Side-chain replacements in an antibody Fv against a bacterial cinnamoyl ester hydrolase

The target, a bacterial cinnamoyl ester hydrolase or possibly one domain of it: MPDDVYAACCPCRDMLDLLANKWSALALGALEDGPRRFGSLRTRLEGISPKVLTVTLRKLEEHGLVTREVFAEVPLRVEYELTPLGRDACAPLAHLRTWVESNIHRFPAAA

The starting heavy and light variable domains: VH: EVQLVESGGGLVQPGGSLRLSCAASGYTFNFNAINWVRQAPGKGLEWMGWIKTYNGSTIYADSVKGRFTFSLDTSKSTAYLQMNSLRAEDTAVYYCAREYGGSALAYWGQGTLVTVSS VL: DIQMTQSPSSLSASVGDRVTITCKASQNVRNWLAWYQQKPGKAPKALIYSASSLQSGVPYRFSGSGSGTDFTLTISSLQPEDFATYYCQQYRSNRYTFGQGTKVEIK

Predicted starting complex, target first:
């Protein structure tokens, strides 16, 4: 199949849907500086529920943007980390985020 | 075509300073990190760090942290490497390189030689 | 940091030989490993990414294999233009590291 985001069967649409999700985009951004535990991500992503964060991280892992690693320590240490692909995706998402922040006053009824 | 061109190398005395430039063309500059890699004469490749062009964040290798600074002029699609307190062991060819598509450093400049000697 | 150790440090080979270079990582780097070729006076050239994927324009006699901590670059039939130094590099972490290099010389 050709890679055409406007084709209904294009897998690009699933990836676009994932990356356009608020929590996916914010979670990728929060991991830009290095690996984080679940609790650290929850704190950084103000307003996210544990259930939503769990689902978000699972989807990101399933699509190759994040890895989950368990360190054989006592107690077990679990961290989430960007893959090289996830690191690459951060740039376009950062541009979108910055544009929104810089232009928020131009949107009706928004603060 | 993607091109990276380093400039600014030369001879400098120990304790001196020098600024290298990495001019990028043929792609959207503010989408990829610029990596700096150096190679002392007869030695292997040493990764020095990177700067993300979209937000200016940096990571430095321990060997250069504190003495070297990465910066950008995004309007000129150019990255800079400011080297201070230079030592003889900083003598090397300095490369800039960028990643492609979340893979390896696919694009390299030609390198610029920095010689630090009395 | 993740240490990358190449073996051997140098080797001598003849045109037509099969050449194998290994690279070991001090930590699991999954498949996020690259191989580079460098000729004297030139910038490194990317050969392999993701442990086994051939960079565009690279001859098929080059191949990469391995995952985790153990990786191999193979040149199936060495050509005159392949006499160079080869480096592995991990990019799993955001602090990249290179192997020390393997020089392939004409016998």

The site combines a helical stretch of the target from P84 to H95, the acidic pair E32 and D33, and strands carrying T67, E69 and E81. Antibody residues are marked heavy or light and numbered sequentially along each chain; unmarked residues belong to the target. Nothing here is measured: all structures and binding effects are computational predictions. Each design is built on and compared with the reference, the best design so far.

The first design makes heavy Y54F in CDR-H2, where the tyrosine hydrogen-bonds to E32 and rests against E32, C90, A91, A94 and H95. By the model, it is less likely to bind. No reliable pose emerges, but since only the hydroxyl is removed, its bond to E32 probably helps anchor the ring.

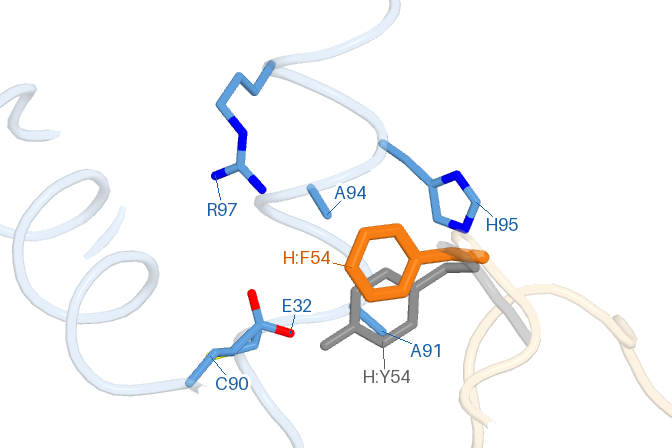
Heavy Y54F laid onto the reference pose near E32, C90, A91, A94 and H95, with the old side chain gray, the new one orange and target residues blue. In every panel, a dashed line is a polar contact in that particular model; the text counts only contacts that most of the models share.

Next, heavy N30Y is paired with light R30N. The asparagine lies against H95 and bonds to it through its own backbone, while the arginine leans on T67. The predicted chance of binding is about the same. The tyrosine also lies against H95 and bonds to that residue's backbone, and light N30 only grazes T67. Heavy F31 trades H95 for A91, and heavy G102 loses its bond to D88. Both positions seem tolerant, though opposing effects could cancel.

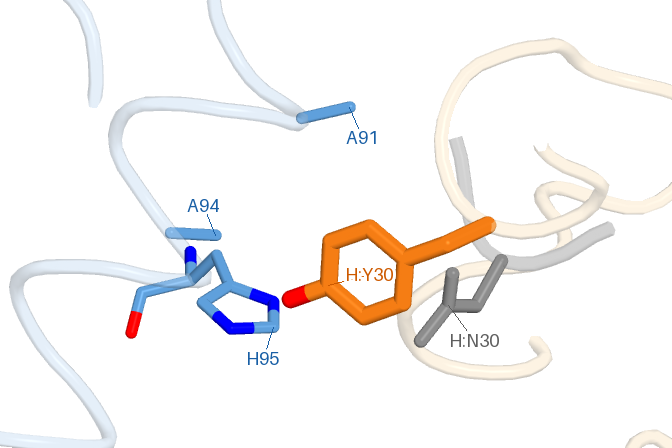
Heavy N30Y beside A91, A94 and H95.

Light W32Y changes the CDR-L1 tryptophan that covers T67, T83 and P84. The model rates this design less likely to bind and cannot place it with confidence. A tyrosine ring may be too small to span the surface that the indole covers.

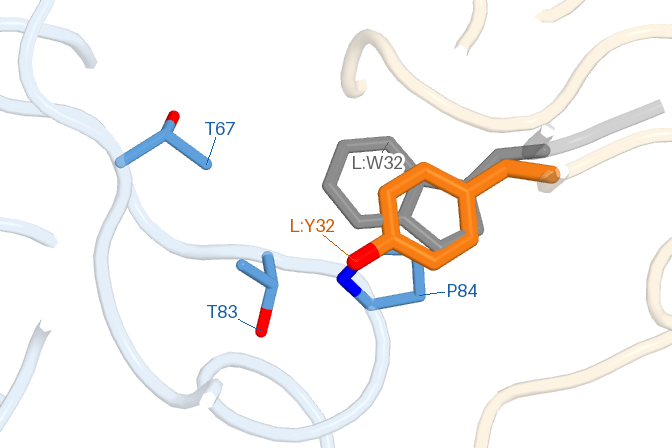
Light W32Y with T67, T83 and P84.

Light R30K replaces the arginine resting on T67 with another positive residue. The model sees essentially no difference in the likelihood of binding. The lysine hydrogen-bonds to T67 and forms a salt bridge with E69, but exposed polar contacts may do little more than replace bonds to water. The starting design remains the reference.

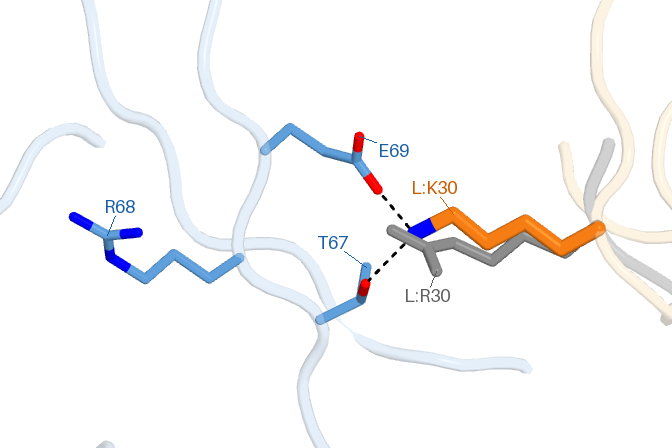
Light R30K near T67, R68 and E69.

Heavy N30G, heavy K52R and light Q55R come together. Heavy N30 contacts H95, heavy K52 forms a salt bridge with E32, and light Q55 has no lasting target contact. This design is more likely to bind, by the model, and becomes the reference.

Heavy R52 lies along E32, bonds to its backbone and pairs with both E32 and D33. The glycine keeps the backbone bond to H95, light R55 stays off the target, and heavy G102 loses its bond to D88. Arginine's broad, positive head suits neighbouring acids and is a plausible cause, but none of these replacements is tested alone.

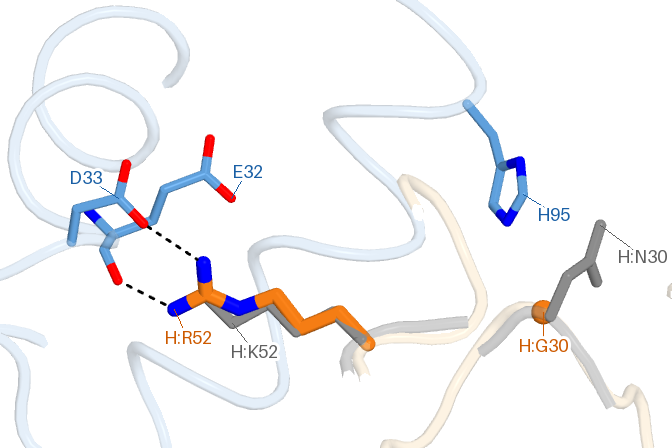
Heavy K52R and heavy N30G with E32, D33 and H95.

Light N94Q lengthens a CDR-L3 residue that only brushes E32, D33 and R87. Binding becomes more likely in the model, so the replacement is carried forward. The glutamine bonds to the backbone of E32 and lies against R87, although heavy Y54 slips off C90. The extra methylene probably gives the amide the reach it lacked.

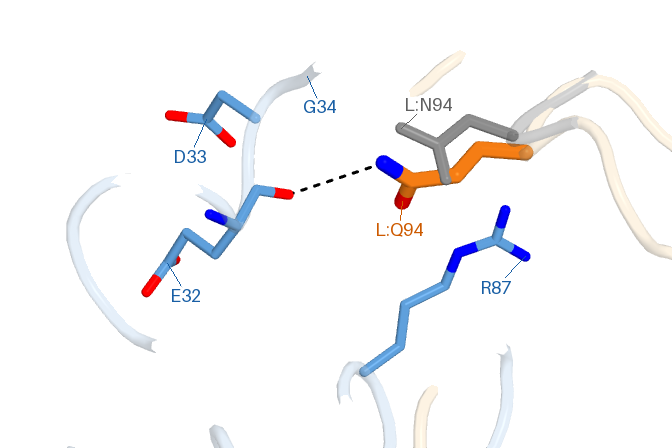
Light N94Q among E32, D33, G34 and R87.

Another design combines heavy Y54I, heavy Y100N and light R30K. Heavy Y54 holds E32 and the helix face, heavy Y100 skims D88, and light R30 rests on T67. The model finds it far less likely to bind.

Isoleucine touches only A91 and H95, heavy N100 makes no stable contact, and the lysine pairs with E69 and E81. Heavy G30 and F31 lose H95, heavy R52 loses its bond to the E32 backbone, and heavy E99 ends up near the like-charged D88. Light R30K was neutral earlier, so suspicion falls on the two lost tyrosines, without separating them.

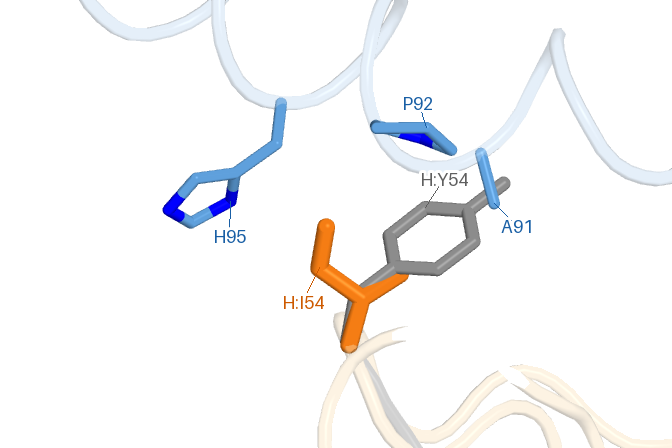
Heavy Y54I near A91, P92 and H95, with the old binder laid onto the new pose.

Heavy S57G removes a CDR-H2 side chain with no persistent target contact. The modelled likelihood of binding hardly moves, and the reference stays. Glycine makes no contact either, so the serine seems to contribute little.

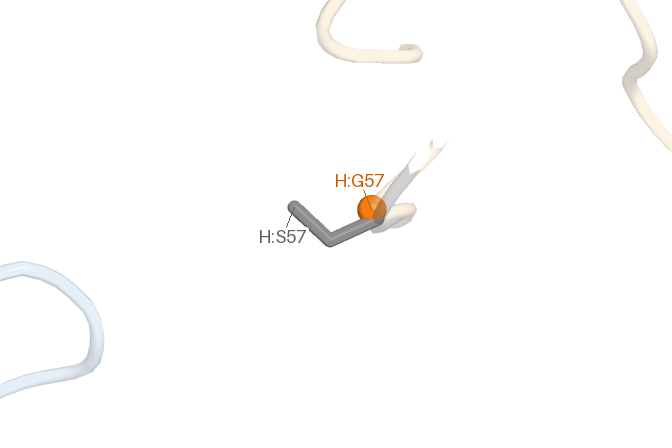
Heavy S57G, with no target residue close enough to draw.

Heavy S103T and heavy A104G alter adjacent CDR-H3 residues, neither in steady contact with the target. The pair makes the design more likely to bind, according to the model, and both enter the reference. The new residues also stay off the target, so contacts do not explain the gain; a change in the loop's preferred shape is one possibility.

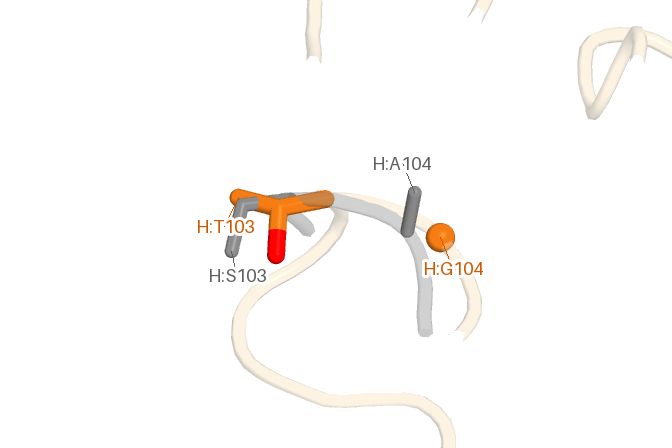
Heavy S103T and heavy A104G, with no target residue near enough to show.

Heavy G101T is tried with light W32V. In the current reference, the glycine's backbone bonds to D88, and the tryptophan covers T67, T83 and P84. Binding is predicted to be much less likely.

Valine reaches only P84, and the threonine scarcely meets D88. Heavy N32 also loses a bond to D88 and light Q94 leaves R87, while light R30 gains T67 and E81 bonds and heavy Y54 regains C90. The smaller covered surface fits the light W32Y result, but disruption around D88 could matter as well.

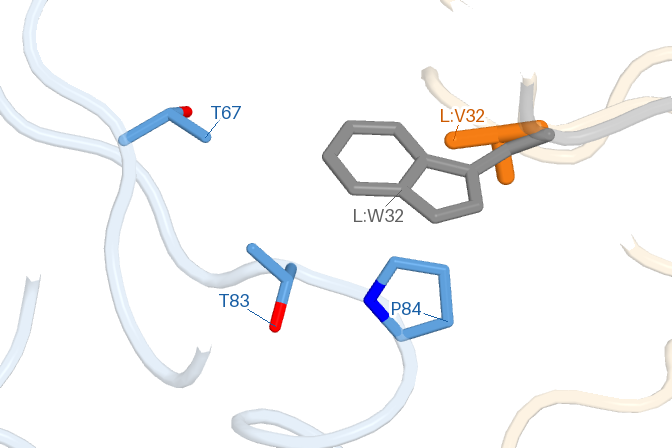
Light W32V against T67, T83 and P84.

Heavy Y54S comes with light R92S. The tyrosine engages E32, A91 and A94, and the CDR-L3 arginine forms salt bridges with E69 and E81 while its backbone bonds to R87. By the model, this design is far less likely to bind. It has no dependable pose to inspect, but serine presumably replaces neither the ring nor the charge, weakening both chains' hold at once.

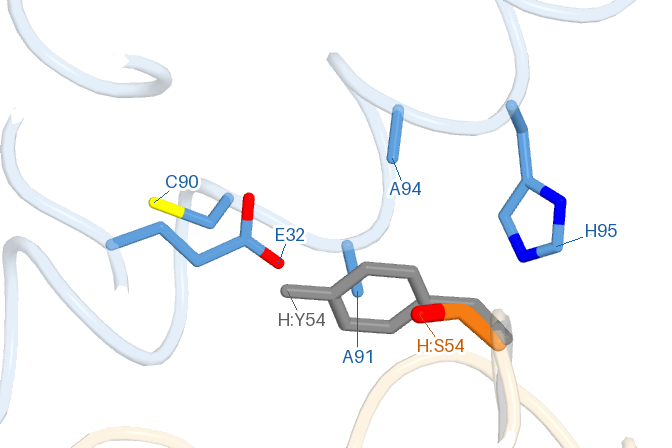
Heavy Y54S laid onto the reference pose near E32, C90, A91, A94 and H95.

Heavy R52P and heavy G102W replace the arginine that engages E32 and D33 and a glycine lying lightly against P84, L85 and D88. The modelled chance of binding drops sharply, and no trustworthy pose is found. Proline removes the charge and may distort CDR-H2, while tryptophan may crowd the helix; either could be responsible.

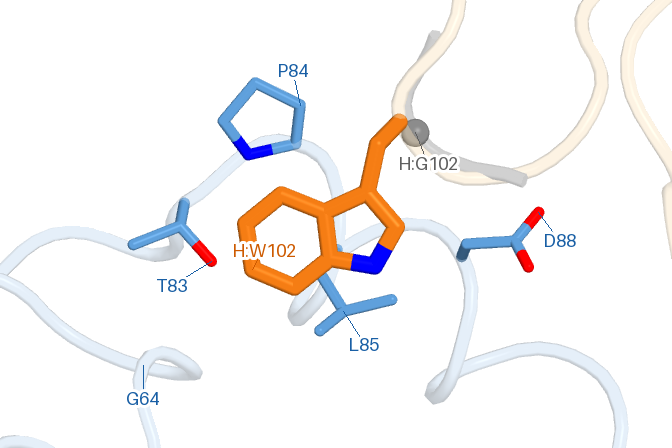
Heavy G102W laid onto the reference pose near T83, P84, L85 and D88.

Light R30Y and light Y96D change the arginine on T67 and a tyrosine at the edge of R87. This combination is less likely to bind in the model. The new tyrosine bonds to E69, but the aspartate does not engage R87. Light R92 adds bonds to T67 and the L82 backbone, heavy Y54 touches C90, and heavy R52 loses its E32 salt bridge. Making the binder more negative may be costly against an acidic site, though the contacts give no clear explanation.

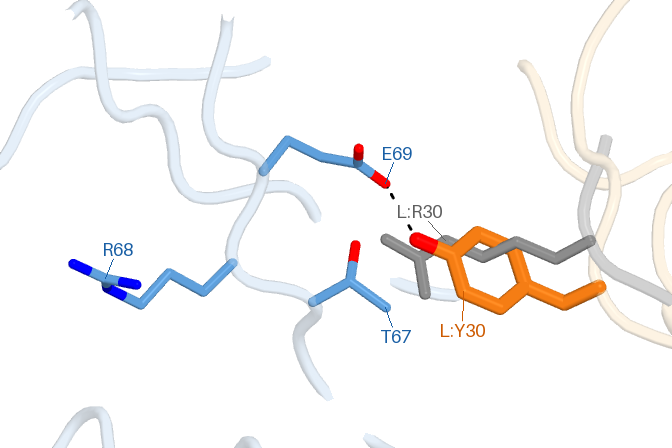
Light R30Y beside T67, R68 and E69.

Light R92N on its own replaces the arginine that pairs with E69 and E81 and bonds to R87 through its backbone. The model makes binding less likely. The backbone bond survives, but both salt bridges go; elsewhere heavy R52 loses its E32 salt bridge and heavy Y54 gains C90. As with serine here, a short neutral side chain probably cannot satisfy the glutamates.

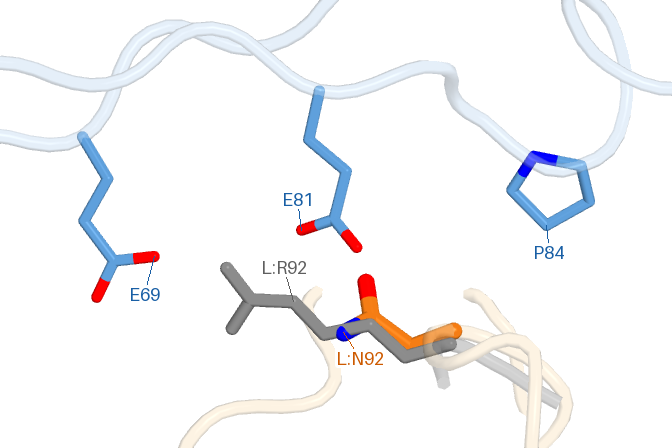
Light R92N with E69, E81 and P84.

Light N31E and light S93R replace an asparagine with no regular target contact and a serine that just grazes R87. The design is more likely to bind, by the model, and takes over as the reference.

Light R93 forms salt bridges with E69 and E81 and lies along E81, while light R92 gives up E81 and keeps E69. Heavy Y54 regains C90, and light E31 stays off the target. A second arginine at the glutamate pair is the likelier cause, although it is not tested separately.

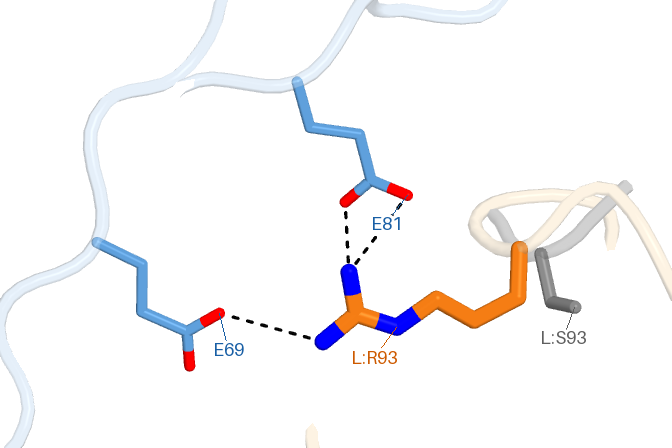
Light S93R facing E69 and E81.

Heavy Y54D puts an acid in place of the ring that bonds to E32 and contacts C90, A91 and A94. The prediction is that it is less likely to bind. Aspartate touches only A91 and H95, heavy F31 loses A91, and heavy R52 loses its packing and backbone bond with E32, though light R92 recovers E81. Like the other replacements here, aspartate cannot offer both a ring and a hydroxyl, and its charge may also be unwelcome near E32.

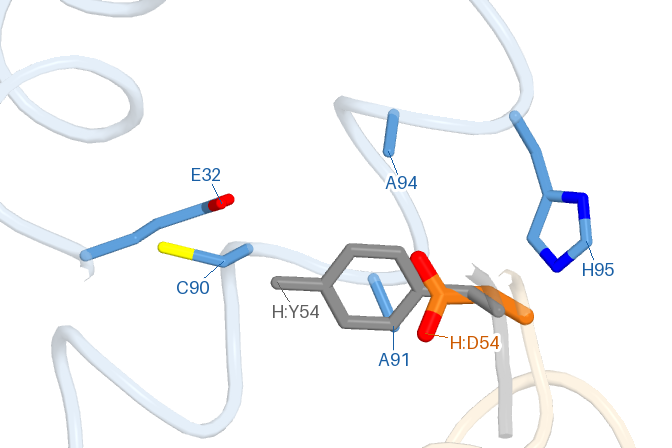
Heavy Y54D near E32, C90, A91, A94 and H95.

The best design overall carries heavy N30G, K52R, S103T and A104G with light N31E, Q55R, S93R and N94Q. By the model it is far more likely to bind than the start, and its interface is predicted with confidence.

Its sequences: VH: EVQLVESGGGLVQPGGSLRLSCAASGYTFGFNAINWVRQAPGKGLEWMGWIRTYNGSTIYADSVKGRFTFSLDTSKSTAYLQMNSLRAEDTAVYYCAREYGGTGLAYWGQGTLVTVSS VL: DIQMTQSPSSLSASVGDRVTITCKASQNVREWLAWYQQKPGKAPKALIYSASSLRSGVPYRFSGSGSGTDFTLTISSLQPEDFATYYCQQYRRQRYTFGQGTKVEIK

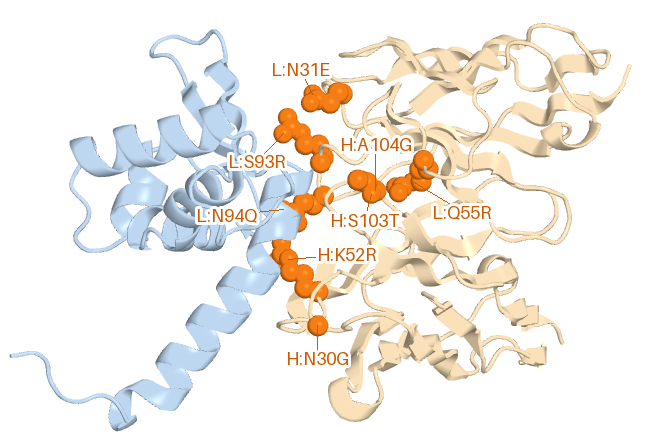
The whole final complex, with the target pale blue, the binder pale orange and side chains that differ from the start as orange spheres.

For this target, the predictions favor aromatic cover over the helix and neighbouring strand, with positive side chains at the acidic patches. Heavy 54 wants tyrosine, its ring on C90, A91 and A94 and its hydroxyl at E32, beside heavy F31 on A91, P92 and H95. Light 32 wants tryptophan across T67, T83 and P84. Arginines at light 92 and 93 serve E69 and E81, arginine at heavy 52 serves E32 and D33, and glutamine at light 94 reaches the E32 backbone.

Heavy N32 and the backbone of heavy G101 hold D88, while the backbones of light Y91 and R92 hold R87. Heavy 30, heavy 57 and light 30 appear more forgiving. The predictions argue against shrinking heavy Y54 or light W32, removing that tyrosine's hydroxyl, or neutralizing light R92. More tentatively, since these were tried only in combination, they argue against proline at heavy 52, aspartate at light 96 and added bulk at heavy G101 and G102.